Researcher: The surface our binder covers is a patch of loops and strands, with a helix tyrosine, on a DUF3850 domain-containing protein from Flavobacteriales. The binder is a nanobody, and numbering runs sequentially along each chain.

Target: MRVHELKVKQPFYDDLYFQKKSFEVRLNDRNYKKGDILHLKEFPKENFEKQTGLFREVIYILEGGEYGIKKDYVVLGLKKIEIK

Starting binder: QVQLQESGGGLVQAGGSLRLSCAASGRTSSTLAMGWFRQAPGKEREFVAAINLLVGLTKYVDSVKGRFTISRDNSKNTVYLEMNSLKPEDTAVYYCGAATEWLDPELLLKYVDYWGQGTQVTVSS

The predicted pose of the binder on its target:
């Protein structure tokens, strides 16, 4: 299990928090895989390092190069964590 | 759907130690956080400690830091609260809570999905 810490600006952080948004569009500099975990932290934010953040599981990956998404980017489909 | 059973409470002298346990059963796969909360007579329930069951991150209320330790067993169905250097102000009913999200302490209390029945901890001087 790999855990990726990612900075998320408002309003997208709140949209993820309230589950209005269930994806991330990212430069694929991390070689994301299904089953990876995102630890999403609001940025900018005072006391950034101490914030709790959000945990989400990558359950789907759309490679860029289609639909107007740049080739080096991915769309990560996300779901709330299930353990065991 | 998730049942929580606390144990380990009791009467102890100031400076003493207790270990609380909370066993979770039922459909526990969606539970990302478990924690301990306490309520003294005439006061509101307050956050004590929580653990992220996925990655093991912990949080504590300032008044218990260095004295209390939250942990989990290998199955992640049982969490523990080791309470050392107990003070009379730690006297309360201690409740185990379980939530589907890992949240800041002020929000976690509001969004606990399942509660245990509580266990009394009494610290005498």
């Amino acid at each position: 299990m790999r855990v990726h810490e990612l900075k998320v600006k408002q309003p997208f952080y709140d949209d993820l928090y309230f589950q209005k948004k269930s994806f991330e569009v990212r430069l694929n500099d991390r070689n994301y895989k299904k089953g990876d975990i995102l630890h999403l932290k609001e940025f900018p934010k005072e006391n950034f390092e101490k914030q709790t953040g959000l945990f989400r599981e990558v359950i789907y990956i759309l490679e860029g190069g289609e639909y107007g998404i740049k080739k080096d980017y991915v769309v990560l489909g996300l779901k709330k964590i299930e353990i065991k | 759907q998730v049942q929580l059973q606390e144990s380990g409470g009791g009467l102890v002298q100031a400076g003493g130690s207790l270990r609380l346990s909370c066993a979770a059963s039922g459909r526990t796969s969606s539970t990302l956080a478990m924690g301990w909360f306490r309520q003294a007579p005439g006061k509101e329930r307050e956050f004590v400690a929580a653990i992220n069951l996925l990655v093991g991150l912990t949080k504590y209320v300032d008044s218990v830091k260095g004295r209390f330790t939250i942990s989990r067993d290998n199955s992640k169905n049982t969490v523990y609260l080791e309470m050392n250097s107990l003070k009379p102000e730690d006297t309360a009913v201690y409740y185990c809570g379980a939530a589907t999200e890992w949240l800041d302490p002020e929000l976690l209390l509001k969004y606990v999905d399942y509660w245990g029945q509580g266990t009394q901890v009494t610290v005498s001087s």

Modeller: That patch mixes hydrophobic side chains with polar and charged ones, and all three of the nanobody's binding loops, the CDRs, reach it. The structures are computed and the binding effects predicted from them, with nothing measured. Each variant is compared with the baseline, the best design so far.

Researcher: Does Tyr111Arg, in the binder's CDR3, weaken or strengthen binding?

Modeller: It is predicted to weaken it. The tyrosine only grazes target Tyr17, and the arginine variant cannot be placed reliably on the target, so the contacts leave the loss unexplained.

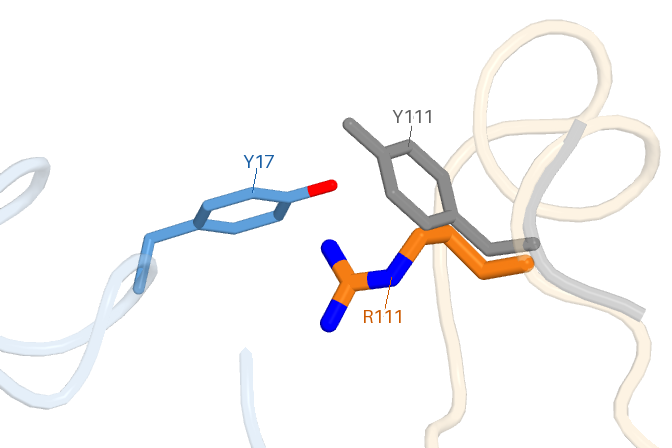
Tyr111Arg and target Tyr17, with the old side chain gray, the new one orange and the target blue. Each close-up shows one of several predicted models, with close polar atoms joined by dashes; the text follows the consensus of the predictions, so the two can differ.

Researcher: How do Ser29Thr, Leu54Met and Trp102Val, one swap in each CDR, together alter the interaction?

Modeller: The predicted interaction is diminished. In the baseline, Ser29 makes a backbone-to-backbone hydrogen bond with target Ile83. Binder Leu54 nestles against target Met1, Ile37, Ile81 and Ile83, while Trp102 covers target Thr52 and Phe55. The variant's docking is uncertain, and no single swap can be blamed.

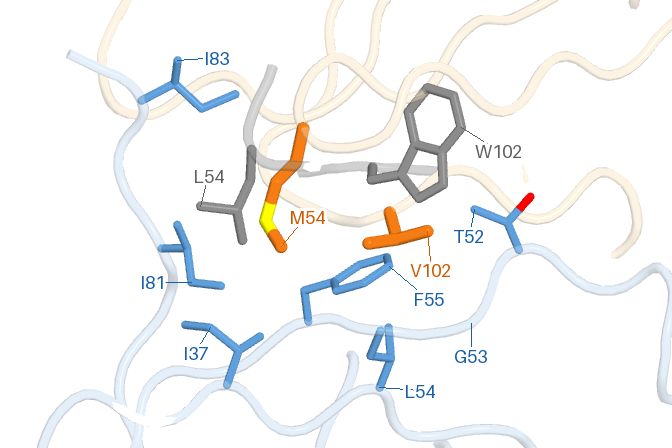
Leu54Met and Trp102Val with target residues including Ile37, Thr52, Phe55 and Ile81.

Researcher: Is Ser29Val likely to make the binder stickier?

Modeller: No, it is predicted to be less sticky, with no dependable bound arrangement. Valine has the backbone atoms needed to bond with target Ile83, so perhaps its branched side chain disfavors the CDR1 shape that aligns them.

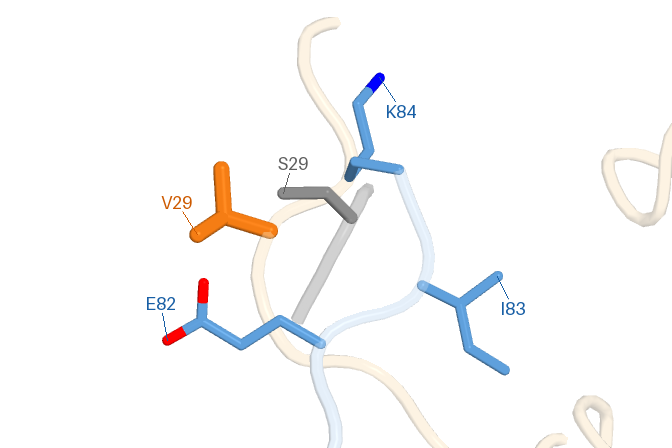
Ser29Val with target Glu82, Ile83 and Lys84.

Researcher: Can you tell me whether Leu103Ile, in CDR3, damages the interface?

Modeller: Yes, binding is expected to suffer. Leucine rests against target Tyr17, whereas the isoleucine variant finds no clear fit. Both are hydrophobic and equal in size, which suggests that shape matters against this ring.

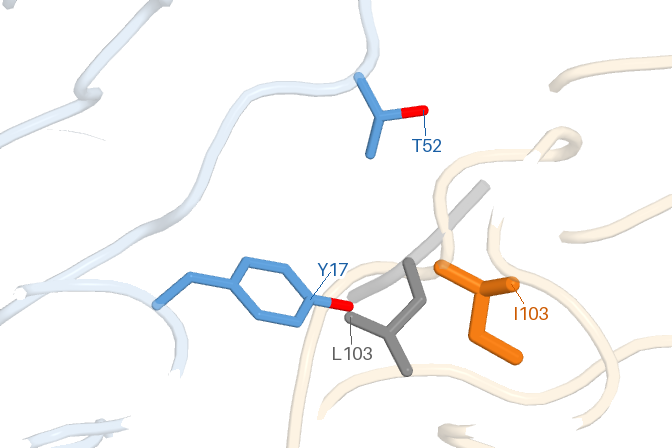
Leu103Ile with target Tyr17 and Thr52.

Researcher: Does Leu103Asp hurt or help binding?

Modeller: It hurts badly in the prediction, and the binder's placement becomes doubtful. Aspartate probably replaces leucine's nonpolar contact with target Tyr17 with a charge that is costly to shield from water.

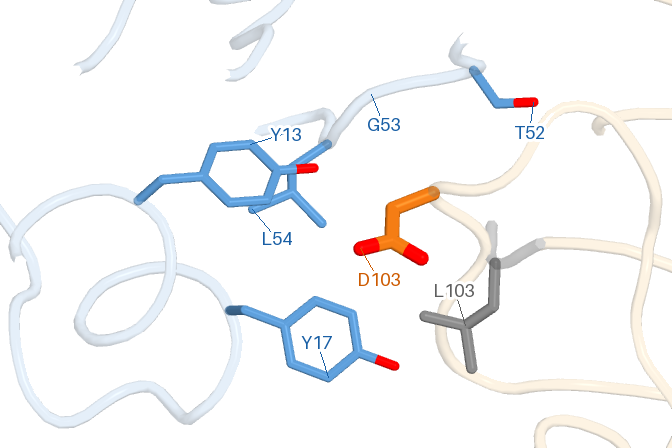
Leu103Asp with target residues including Tyr13, Tyr17 and Thr52.

Researcher: Does Leu107His, also in CDR3, weaken or strengthen binding?

Modeller: It weakens computed binding. Leu107 merely brushes target Tyr17, and the more polar histidine gives no trustworthy complex, so direct contacts explain little.

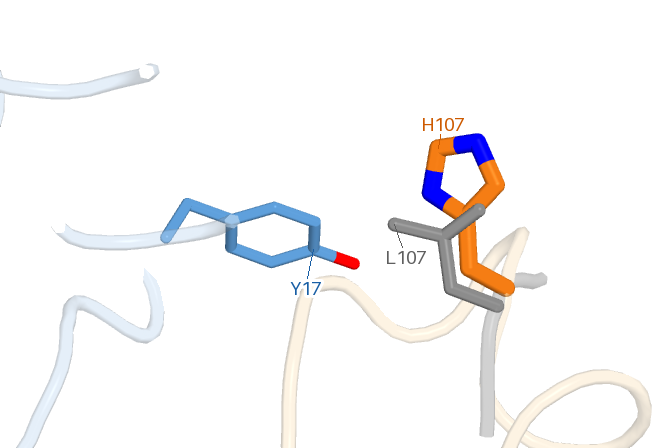
Leu107His laid onto the baseline's pose, with target Tyr17.

Researcher: How does Leu107Arg alter the interaction?

Modeller: The modelled interaction is diminished, again without a settled binding position. Two polar replacements now fare worse than leucine, which may support the loop's shape despite its slight contact with target Tyr17.

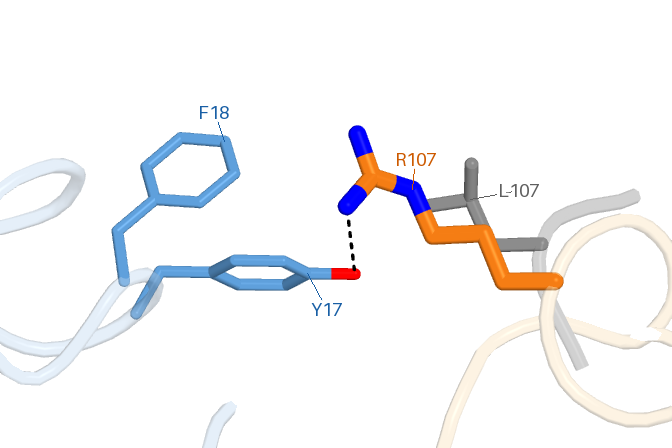
Leu107Arg with target Tyr17 and Phe18.

Researcher: Is Ser30Leu, in CDR1, likely to make the binder stickier?

Modeller: Yes, it is predicted to be stickier. Serine hardly reaches target Ile81, while the longer leucine lies against target Glu82, plausibly using its nonpolar carbons. Binder Leu54 loses its contact with target Ile83, but the trade appears worthwhile. Ser30Leu joins the baseline.

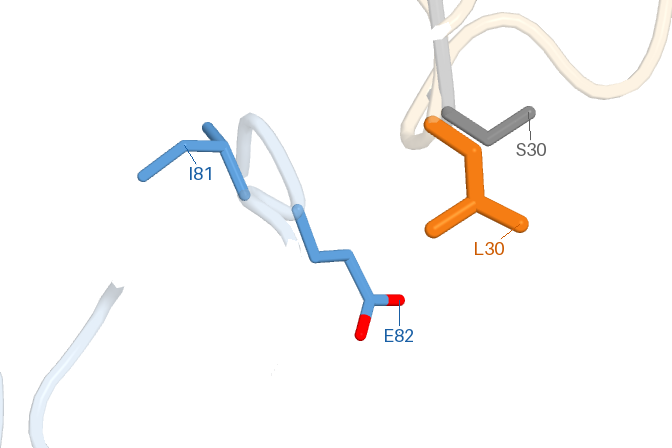
Ser30Leu with target Ile81 and Glu82.

Researcher: Would Asp104Tyr, in CDR3, damage the interface?

Modeller: Yes, predicted binding suffers greatly. Aspartate hydrogen-bonds to target Thr52, and the tyrosine variant has no convincing fit. The bulky ring probably cannot put an oxygen where the short carboxylate does.

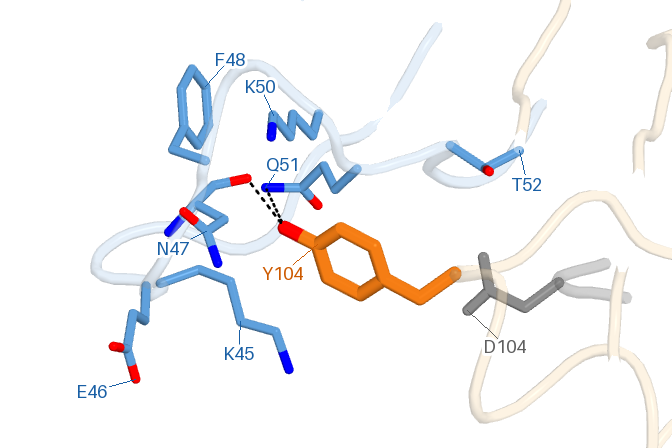
Asp104Tyr with target residues including Phe48, Gln51 and Thr52.

Researcher: Say whether Leu103Asn, Asp104Tyr and Leu107Phe together hurt or help.

Modeller: They hurt modelled binding severely and leave the complex ill-defined. The variant replaces both leucines near target Tyr17 and the aspartate bonded to target Thr52. Asp104Tyr is very costly alone, so the other swaps' shares are unknown.

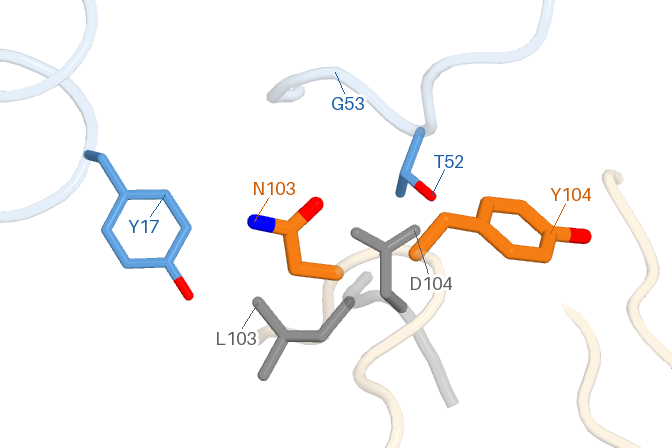
Leu103Asn and Asp104Tyr laid onto the baseline's pose, with target Tyr17, Thr52 and Gly53.

Researcher: Do Ser29Gly and Leu32Thr in CDR1, with Leu53Phe in CDR2, weaken or strengthen binding?

Modeller: They weaken predicted binding sharply. In this baseline, Ser29 touches target Glu82 besides bonding to Ile83, Leu32 leans on target Ile81, and Leu53 skims target Ile83. The new contacts are uncertain. A looser backbone, lost hydrophobic contact or added bulk could each contribute.

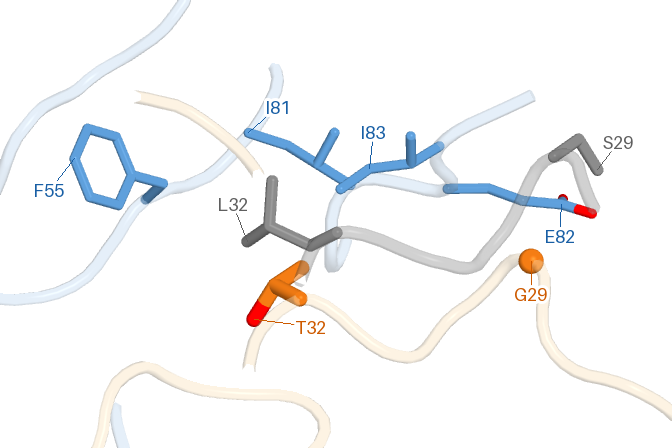
Ser29Gly and Leu32Thr with target Phe55, Ile81, Glu82 and Ile83.

Researcher: How does Lys59Asn, in CDR2, alter the interaction?

Modeller: The computed interaction is greatly diminished. Lysine both lies against target Thr52 and hydrogen-bonds to it, whereas asparagine scarcely touches it. Asparagine can donate hydrogen bonds too, so the likely problem is reach.

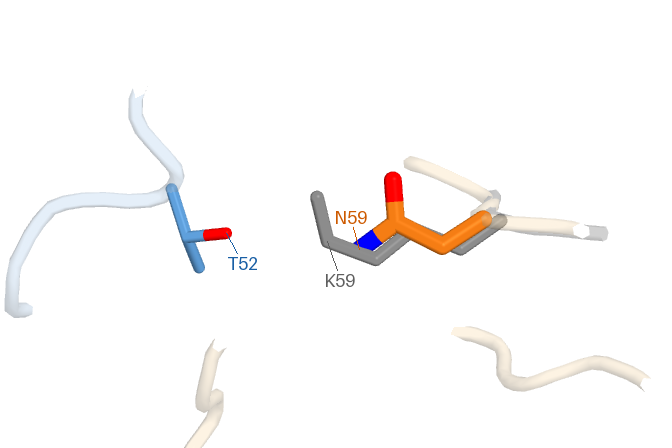
Lys59Asn with target Thr52.

Researcher: Is Leu32Val likely to make the binder stickier?

Modeller: No, it is expected to be far less sticky, and its docking is unresolved. Valine keeps the hydrophobic character but is a carbon shorter, perhaps too short to meet target Ile81 as leucine does.

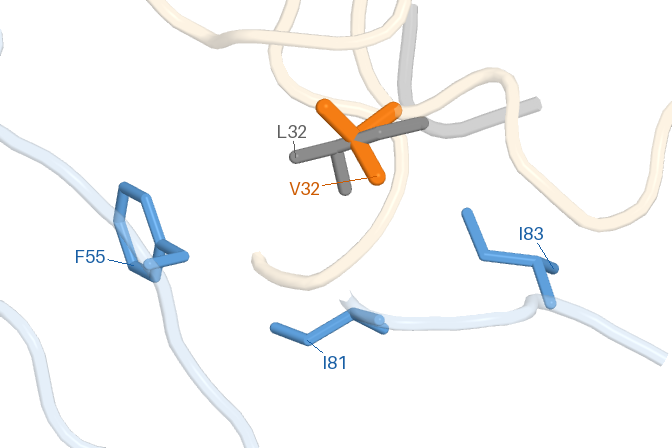
Leu32Val with target Phe55, Ile81 and Ile83.

Researcher: Can you tell me whether Leu103Pro damages the interface?

Modeller: Yes, binding is predicted to suffer heavily, with no reliable bound structure. Proline constrains the backbone and, like the other replacements here, presumably cannot reproduce leucine's fit against target Tyr17.

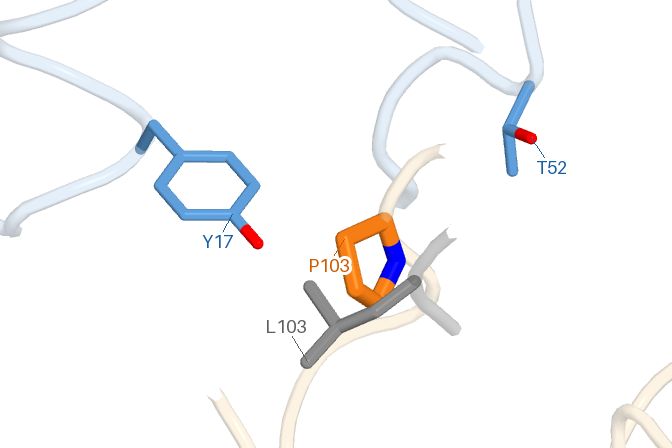
Leu103Pro with target Tyr17 and Thr52.

Researcher: Do Leu30Tyr, Thr100Asp and Tyr111Arg together hurt or help?

Modeller: They help predicted binding, and all three enter the baseline. Tyr30 keeps the contact with target Glu82 and adds a hydrogen bond to it. In CDR3, Thr100's hydrogen bond to target Lys80 gives way to Asp100's salt bridge and close packing with that lysine. Tyr111 has no persistent target contact, while Arg111 sits near Lys80, positive beside positive. The new polar pairings plausibly drive the gain, but no swap can be credited separately.

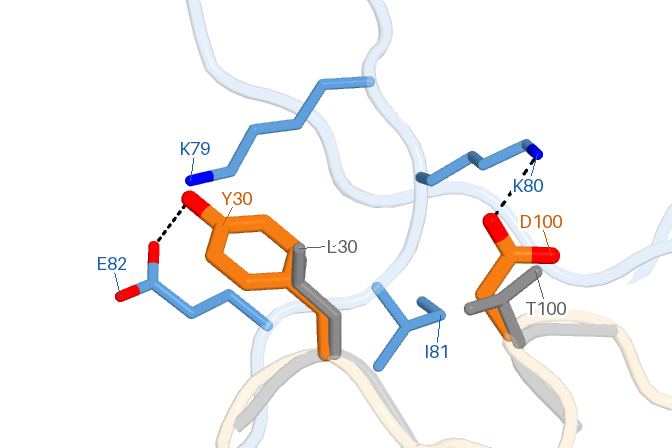
Leu30Tyr and Thr100Asp with target Lys79, Lys80, Ile81 and Glu82.

Researcher: Does Tyr30Trp weaken or strengthen binding?

Modeller: Neither; predicted binding is about steady. Tryptophan gives up the hydrogen bond to target Glu82 but spreads over both Ile81 and Glu82, which may compensate. The baseline keeps tyrosine.

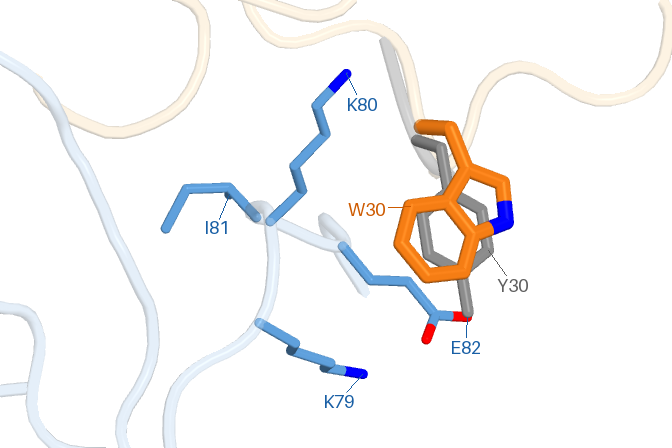
Tyr30Trp with target Lys79, Lys80, Ile81 and Glu82.

Researcher: How do Tyr30Ser, Asp100Thr and Leu103Pro together alter the interaction?

Modeller: The modelled interaction is much diminished, and no credible docking emerges. The variant removes the tyrosine bonded to target Glu82, the charge paired with target Lys80 and the leucine against target Tyr17. The proline alone is very costly in an earlier baseline, so it may account for much of this.

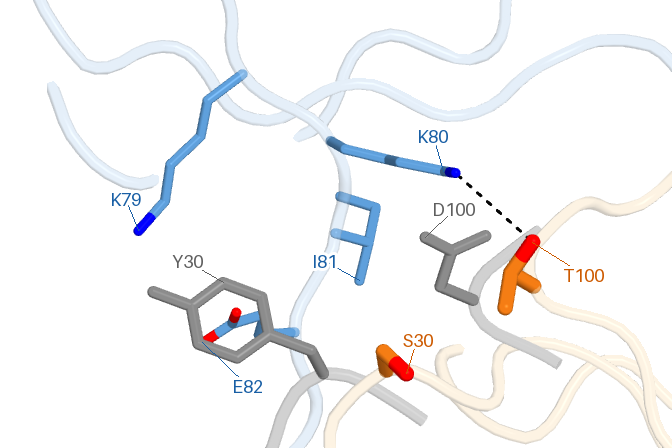
Tyr30Ser and Asp100Thr with target Lys79, Lys80, Ile81 and Glu82.

Researcher: Is Arg111Thr likely to make the binder stickier?

Modeller: No, it is predicted to be far less sticky. Threonine makes no lasting target contact, and removing a positive charge near target Lys80 ought to ease repulsion, so the contacts do not explain this. Since Tyr111Arg alone sets back the starting design, arginine's value may depend on the surrounding swaps.

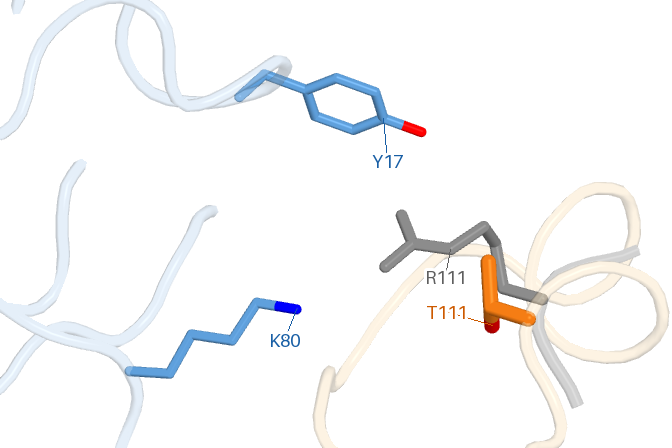
Arg111Thr with target Tyr17 and Lys80.

Researcher: Would Trp102Tyr damage the interface?

Modeller: Yes, computed binding suffers greatly. Tryptophan spans target Thr52 and Phe55, while the tyrosine variant cannot be positioned with any certainty. An aromatic ring alone seems insufficient, and the broader double ring may be needed.

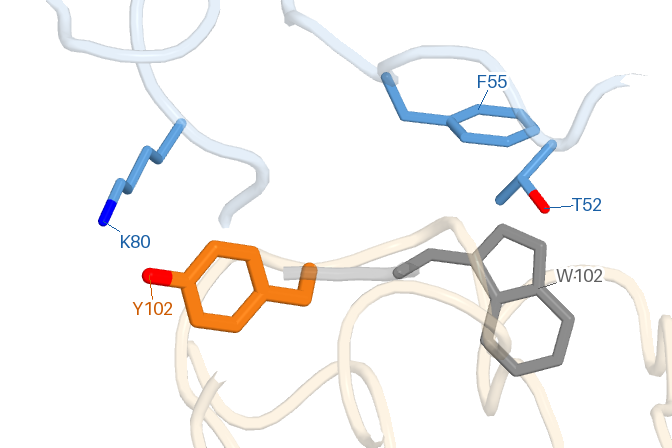
Trp102Tyr laid onto the baseline's pose, with target Thr52, Phe55 and Lys80.

Researcher: Which design comes out best overall?

Modeller: The one carrying Ser30Tyr, Thr100Asp and Tyr111Arg relative to the start. It is predicted to bind far better than the starting design, with moderate confidence in its modelled interface.

Final binder: QVQLQESGGGLVQAGGSLRLSCAASGRTSYTLAMGWFRQAPGKEREFVAAINLLVGLTKYVDSVKGRFTISRDNSKNTVYLEMNSLKPEDTAVYYCGAADEWLDPELLLKRVDYWGQGTQVTVSS

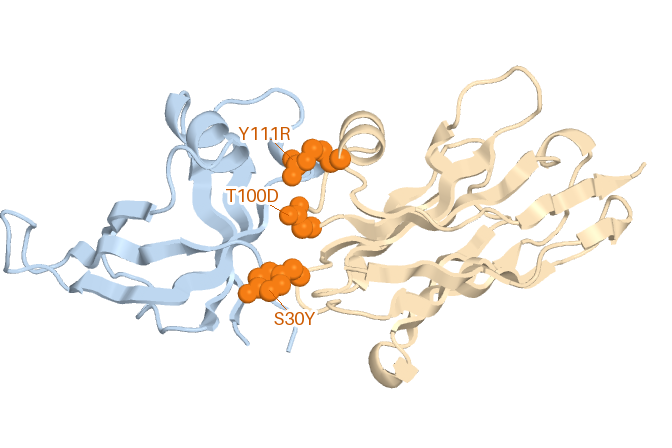
The final complex, with the target pale blue, the binder pale orange and side chains that differ from the start as orange spheres.

Researcher: What does this target want from a binder?

Modeller: The predictions favor closely fitted hydrophobic side chains: Leu32 on target Ile81, Trp102 on target Thr52 and Phe55, and Leu103 on target Tyr17. Binder Leu54 and Val55 add nonpolar contact, though neither is tested alone. Around these, they favor a long Lys59 and a compact Asp104 hydrogen-bonding to target Thr52, a small Ser29 pairing backbones with target Ile83, and a large residue at binder position 30, tyrosine or tryptophan, over target Glu82. Asp100 opposite target Lys80 belongs to the favored combination, as does Arg111, for unclear reasons.

They argue against shortening Leu32, Lys59 or Trp102, reshaping Leu103, branching at position 29, putting a bulky ring at 104, or making Leu107 polar. Even swaps that look conservative can cost predicted binding on this surface.